Substitutions in a minibinder against a bacterial pyrophosphokinase

The target is 2-amino-4-hydroxy-6-hydroxymethyldihydropteridine pyrophosphokinase, a folate biosynthesis enzyme from Pseudomonadota. The site is a largely nonpolar stretch of loops and neighboring strands, bordered by arginines. A helical minibinder of 64 residues lies against it.

Target sequence: MDVVGVLESVPFPVSAFVGLGANLGDPVCAVRHAVAELARIAVTRVERVSSLYRTTPVDAAGPDFINAVAEVRTALPALDLLAALHEIEHRSHRVRTYRNAPRTLDLDLLLYADTALALPGLVVPHPRMWERAFVLIPLAEIAPEKVSNSLMEAVASQAVCRVGSAESVSTPEAG

Starting binder: MSERDRENAKLLMKMARKRYGEVPRSLLAEILSSFFGVEFTEEDVEEFLASLSEEEYDEVMRRN

Predicted complex (target, then binder):
């Protein structure tokens, strides 16, 4: 019925949400650099970026994680966007993060429009995002309509420290 | 329009053409409005296309 109409449409740019996480080296710098790299993806622009949030690893002797969520507007199909995210991770480990024994930067595709996709190598919504305060809290900061009040309350008991001093992100805007 | 915005607009139009061949100005305006988050009219599309060099226009819209 609408198949012909869909085929005639160019993929309209959609909102997609990317989870960013890092815990080794300088994780604040890694996350901030990754946001800048998102803005360089073709036919993609960064719409909003959350504050940085710190979580302490429960299990390991590892350092704290720094997490954020970014909303991008993109005309890339989901698999192409995922490939671009992988390219940023790979580039980050080669040149910009030469302190690098660990592969610390993770970029995850959390949501792609309002769709549910199960493609080779890609599942969105990300299957575990709905239980994780370090995803939902930053997401609700920038896109409250994507996180119901019930979901917000469900993760409120997970302690996640907002690092409002993510210096380049939280600088007051002139407008 | 920033240089990056200009390059994205060109690429969006090329992607539309590659997928569907010729694309009406009204659909290009809708695509650009959606991408940039501001209203883009057919007049804005015409103005943007008029700003392109002949080589850029050919690459984006294909010569007739």
């Amino acid at each position: 019925m609408d198949v012909v109409g869909v085929l005639e449409s160019v993929p309209f740019p959609v909102s997609a949400f990317v989870g960013l996480g890092a815990n080794l080296g300088d994780p604040v710098c890694a996350v901030r650099h990754a946001v800048a790299e998102l803005a360089r993806i073709a036919v993609t622009r960064v719409e909003r970026v959350s504050s940085l949030y710190r979580t302490t690893p429960v299990d390991a002797a590892g350092p704290d994680f720094i997490n954020a969520v970014a909303e991008v507007r993109t005309a890339l199909p989901a698999l192409d966007l995922l490939a671009a995210l992988h390219e940023i991770e790979h580039r980050s480990h080669r040149v910009r993060t030469y302190r690098n024994a660990p592969r610390t930067l993770d970029l995850d595709l959390l949501l792609y429009a309002d769709t549910a996709l199960a493609l080779p190598g890609l599942v969105v919504p990300h299957p575990r995002m709905w239980e994780r305060a370090f995803v939902l809290i930053p997401l609700a900061e920038i896109a409250p309509e994507k996180v119901s009040n019930s979901l917000m309350e469900a993760v409120a008991s997970q302690a996640v420290c907002r690092v409002g001093s993510a210096e380049s992100v939280s600088t007051p805007e002139a407008g | 329009m920033s240089e990056r915005d200009r390059e994205n607009a060109k690429l969006l139009m090329k992607m539309a053409r590659k997928r569907y061949g010729e694309v009406p100005r009204s659909l290009l305006a809708e695509i650009l409005s959606s991408f940039f988050g501001v209203e883009f009219t057919e007049e804005d599309v015409e103005e943007f296309l008029a700003s392109l060099s002949e080589e850029e226009y050919d690459e984006v819209m294909r010569r007739n």

All structures and binding effects here are computed, not measured. Each design is built on and compared with the best so far, called the working design.

We begin with N8Y+R19H+Y20F, in the binder's first helix. N8 hydrogen-bonds to the backbone of target V43, R19 rests on target P11, and Y20 lies against target S9 and V10 while bonding to the backbone of V6 and S9. Predicted binding is greatly diminished. The mutant cannot be placed reliably, and losing the amide and hydroxyl that bond to the target may be why.

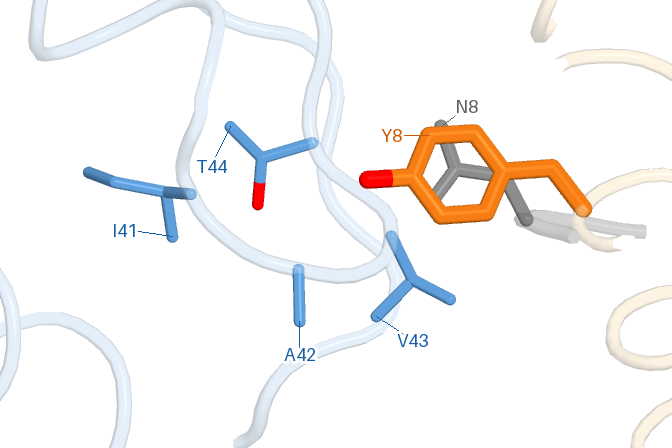
N8Y near target I41, A42, V43 and T44, with the old side chain gray, the new one orange and target residues blue. Here and below, any dashes link polar atoms that lie close in one sampled model; a bond that most other predictions lack is treated as absent in the text.

R19F+F35Y alters the contact with target P11 and, in the second helix, a phenylalanine lying against target P13, V43, T44 and R45. Predicted binding suffers. The pose is uncertain, though a hydroxyl could be costly to bury on that surface.

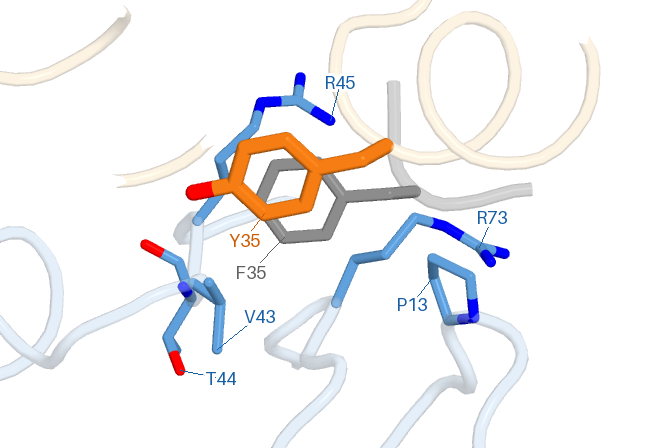
F35Y near target P13, V43, T44 and R45.

I31A+F35L shrinks two second-helix side chains, I31 on target V10 and F12, and F35 again. This binder is predicted to hold far better and becomes the working design. A31 only grazes target F12 and P13, while L35 covers V43 and T44 and keeps the backbone hydrogen bond to R45. Binder L12 leaves target V43, but A16 reaches target F12 and the S34 backbone bonds to target R45. Together, the smaller residues probably let the helices settle closer.

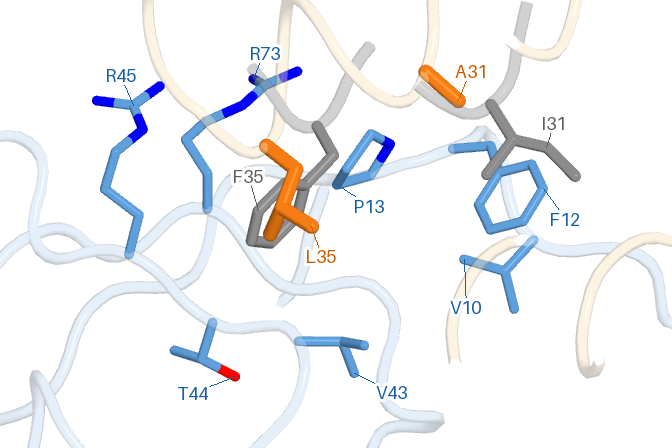
I31A+F35L near target V10, F12, P13, V43 and R45.

In L12M+M15K+F36V, the original L12 sits against target F12 and P13, M15 brushes target V43, A75 and P77, and F36 skims target R45. The combination seems to hurt badly in the model. No dependable pose emerges, but a lysine charge beside nonpolar residues is a plausible liability.

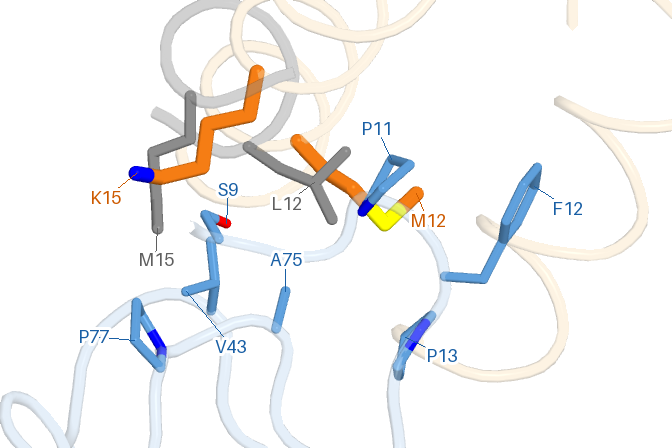
L12M+M15K near target F12, P13, V43, A75 and P77.

N8L+L35I+F36Y replaces both N8 and L35 against target V43, along with F36 at the edge of target R45. Predicted affinity drops sharply. The placement is doubtful, although leucine cannot supply the side-chain hydrogen bond of N8, and isoleucine's branch near the backbone may fit poorly.

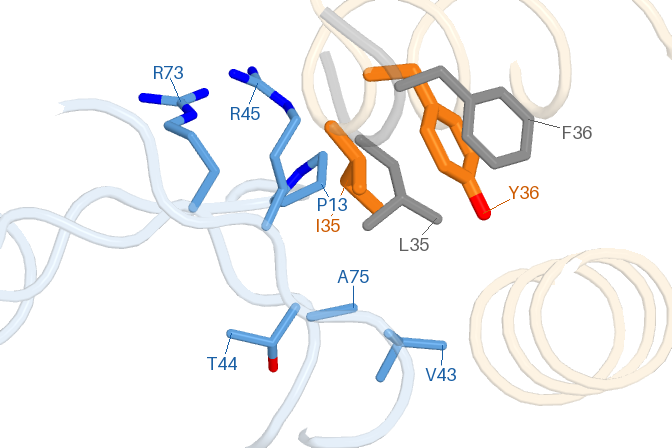
L35I+F36Y, laid onto the earlier design's pose, near target V43, T44 and R45.

S34I+G37D changes a serine that touches target P13 and hydrogen-bonds to R73 and R45, and a loop glycine that scarcely reaches R45. Predicted binding is enhanced, and both substitutions are carried forward. I34 gives up the bond to target R73 but lies against it and P13, retaining the backbone bond to R45. D37 forms a salt bridge with target R45. Added nonpolar contact, charge pairing or both could explain the gain.

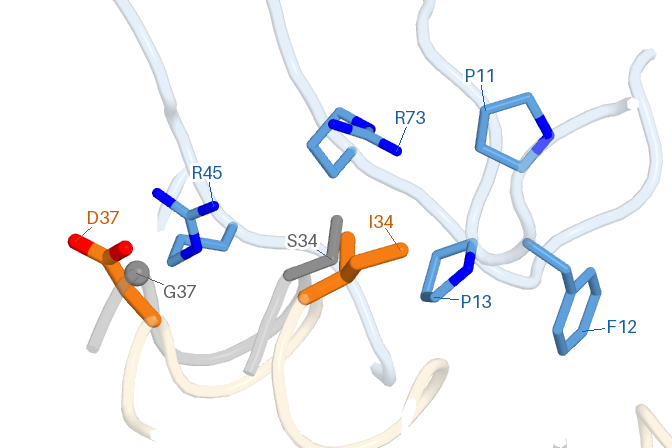
S34I+G37D near target P13, R45 and R73.

L35T+D37Y replaces the leucine on target V43 and T44 and the aspartate paired with target R45. Modelled binding suffers severely. The structure is unreliable, but tyrosine cannot form the salt bridge and threonine offers less nonpolar surface.

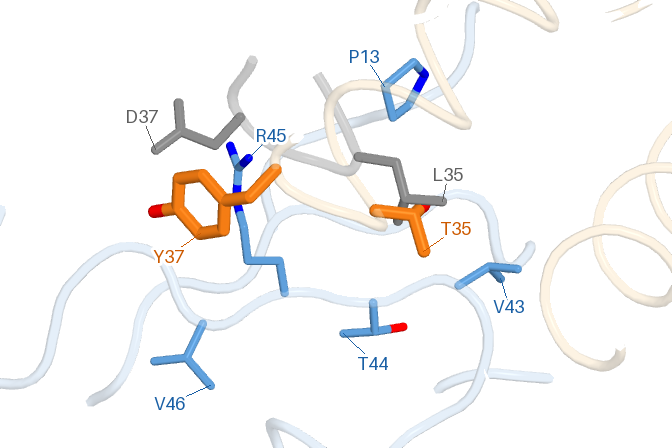
L35T+D37Y near target V43, T44 and R45.

N8E+I34A+L35F changes N8 and L35, both on target V43, and I34, which spans target P13 and R73. This binder is expected to hold far worse than the working design. With no trustworthy pose, we can only suspect the loss of the N8 amide, the shorter residue at 34 or the restored bulk at 35.

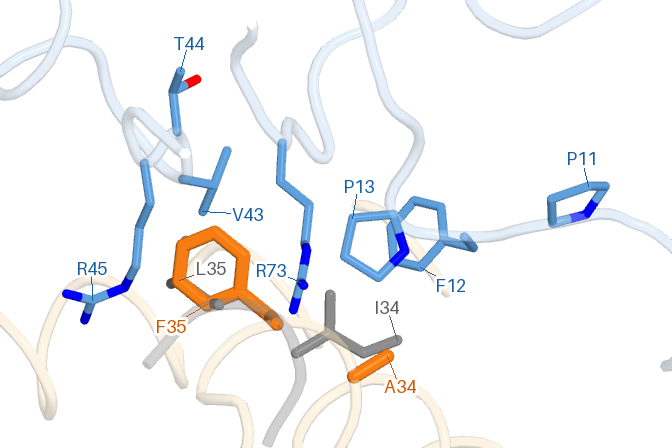
I34A+L35F near target P13, V43, T44 and R73.

R19V+A31R+L35Q replaces R19 and A31, both now touching target F12, and L35 beside target V43. The set appears very harmful to predicted binding. The model cannot seat it with confidence, perhaps because long polar side chains face nonpolar surfaces.

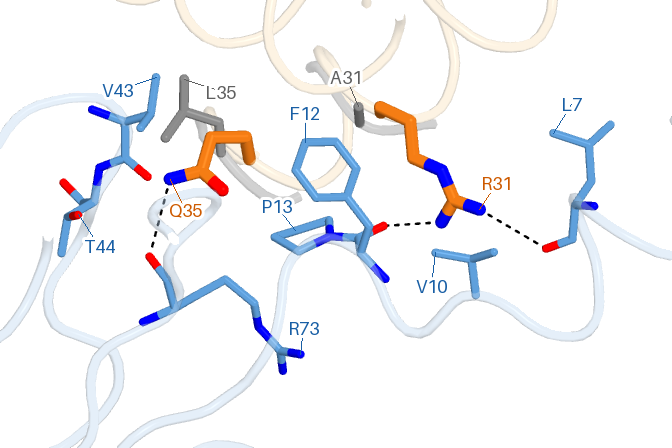
A31R+L35Q near target F12, P13, V43 and T44.

Y20F+E22P removes the hydroxyl from a tyrosine resting on target F12 and changes a loop residue with no lasting target contact. Predicted affinity is essentially unchanged, so the working design stays. F20 still meets target F12 and P22 remains clear, suggesting that the hydroxyl is dispensable in this pose.

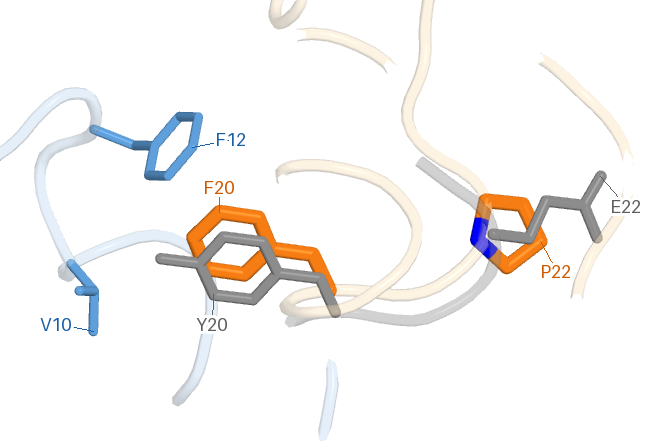
Y20F+E22P near target V10 and F12.

L11V+A31W shortens a first-helix contact with target V43 and enlarges the alanine facing target F12. Predicted binding is much diminished. V11 keeps its contact, W31 touches target F12 and bonds to its backbone, and binder R4 gains a bond to the backbone of target I41. However, binder L12, A16 and I34 lose target P13, F12 and R73, respectively. The large ring may prop the helices away.

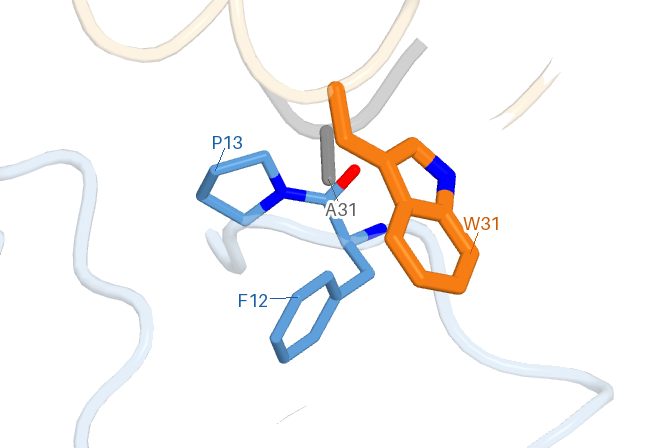
A31W near target F12 and P13.

Y20F+L27K+R62Y changes the tyrosine on target F12 and two residues, in the second and fourth helices, that make no persistent target contact. Predicted binding improves, and all three enter the working design. F20 now reaches target L7 as well as F12, while K27 and Y62 stay off the interface. The extra nonpolar contact may help, but Y20F brought no gain alongside E22P, so the other substitutions may matter in ways the contacts do not explain.

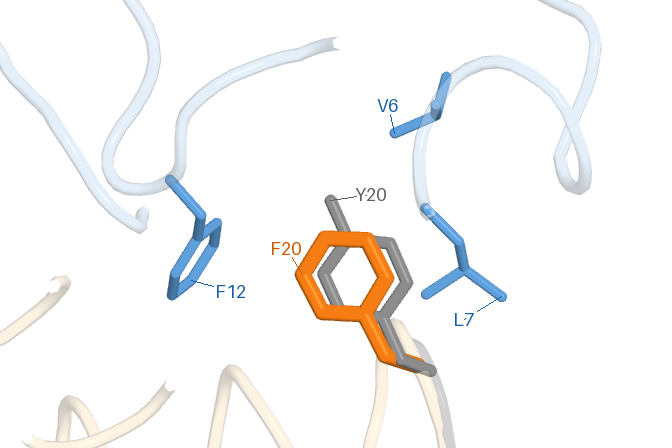
Y20F near target V6, L7 and F12.

L35M+F36V replaces the leucine on target V43 and T44 and the phenylalanine that skims target R45. The binder is predicted to hold far less well. M35 adds target P13, and binder R4 bonds to the backbone of target I41, but the backbone bond from 35 to target R45 disappears and V36 loses touch. Those losses may outweigh the additions.

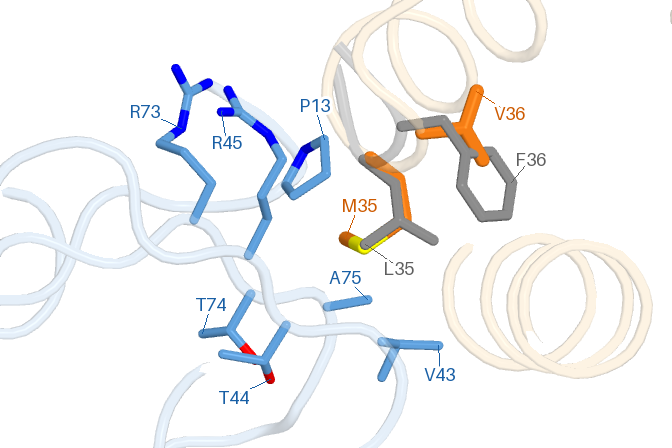
L35M+F36V near target P13, V43, T44 and R45.

R4E+A16D places acids in the first helix, where R4 lies along target R40 and bonds to the backbone of A39 and R40, and A16 meets target F12. The pair seems highly damaging to predicted binding. The pose is unresolved, but glutamate cannot donate arginine's hydrogen bonds, and aspartate is poorly suited to burial against a phenyl ring.

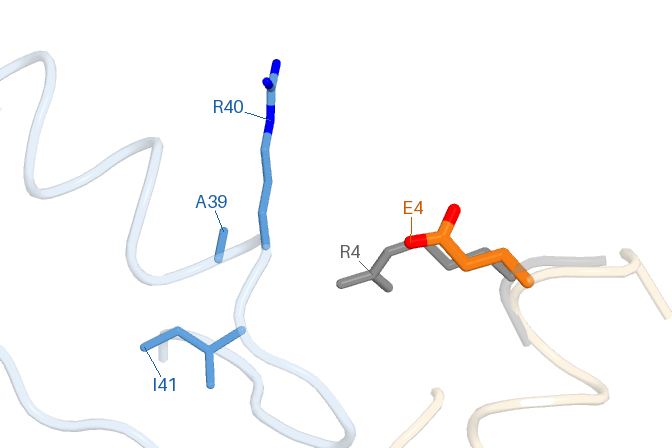
R4E near target A39, R40 and I41.

L11F+R19Y introduces rings in place of L11, on target V43, and R19, on target F12. Computed affinity falls steeply. F11 spreads over target A42, V43 and L76, but binder M15 loses L76 and Y19 makes no sustained contact. The larger F11 may simply displace its neighbor.

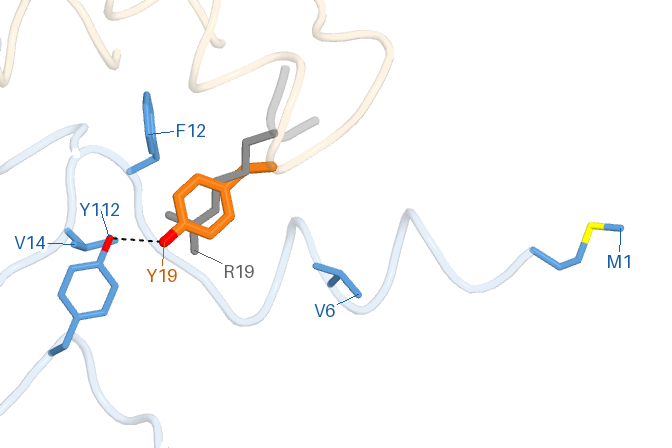
R19Y near target V6, F12, V14 and Y112.

F20Y+A31I restores two starting residues, replacing F20 on target L7 and F12 and A31 on target F12. Predicted binding is greatly diminished. Binder I31 and I34 touch target F12, and R4 adds bonds to the backbone of target I41 and T44. Yet binder Y20 and A16 lose target F12, and M15 loses target P77. Since tyrosine at 20 was tolerated earlier, crowding by I31 is the likelier cause.

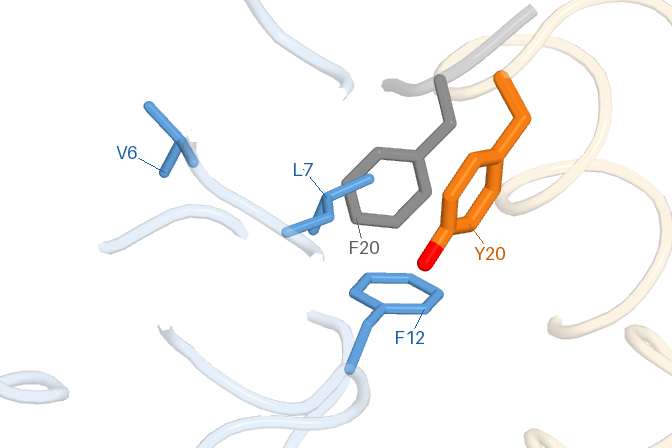
F20Y near target V6, L7 and F12.

F20L+A31S+L35Q changes F20 and A31, which flank target F12, and L35 on target V43 and T44. Modelled binding suffers heavily. L20 trades target L7 and F12 for E8, S31 touches target F12 and bonds to its backbone, and Q35 keeps target V43 and the R45 bond but loses T44. The new hydrogen bond apparently cannot repay the lost nonpolar contact.

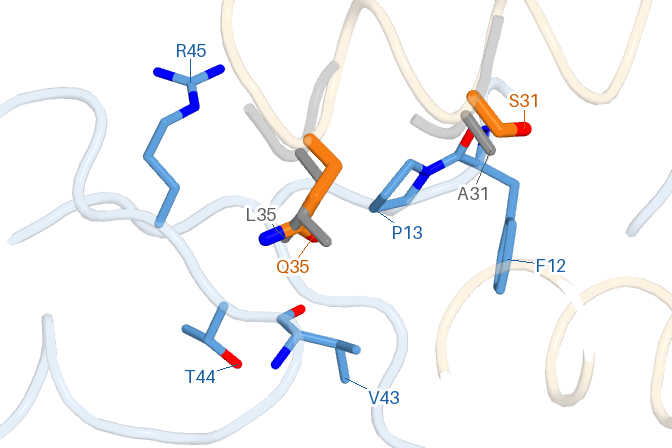
A31S+L35Q near target F12, P13, V43 and T44.

The best design overall carries Y20F+L27K+I31A+S34I+F35L+G37D+R62Y. It has a confidently modelled interface and is predicted to bind far better than the starting binder.

Final binder: MSERDRENAKLLMKMARKRFGEVPRSKLAEALSILFDVEFTEEDVEEFLASLSEEEYDEVMYRN

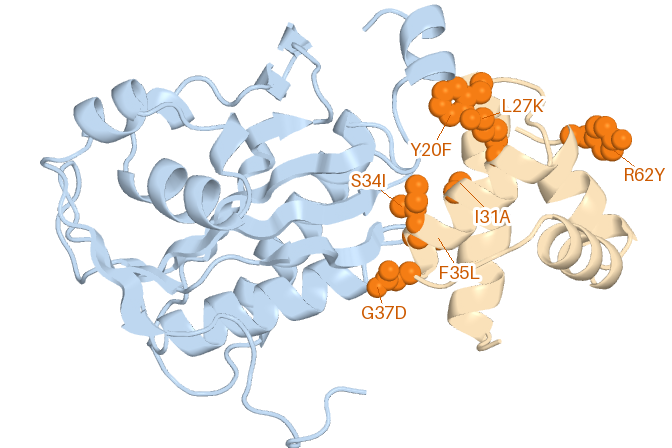
The final complex, with the target pale blue, the binder pale orange and side chains that differ from the start as orange spheres.

The predictions favor a closely fitted nonpolar core, although every substitution was tested in combination, so individual preferences remain inferences. Target F12 is best surrounded by alanines at binder positions 16 and 31, an aromatic ring at 20 and the long side chain of R19. Target V43 favors leucines at 11 and 35. Binder L12 and I34 cover target P13, while M15 lies across target A75, L76 and P77.

Around this core, the predictions favor hydrogen-bond donors at binder R4 and N8 for the target backbone at A39, R40 and V43. Target R45 suits an acid at 37 and backbone hydrogen bonds from 34 and 35. They disfavor bulk at 31, replacing leucine at 35, and charges at 15 or 16 against nonpolar surface. A new contact appears to be worth little when it costs the contacts of neighboring residues.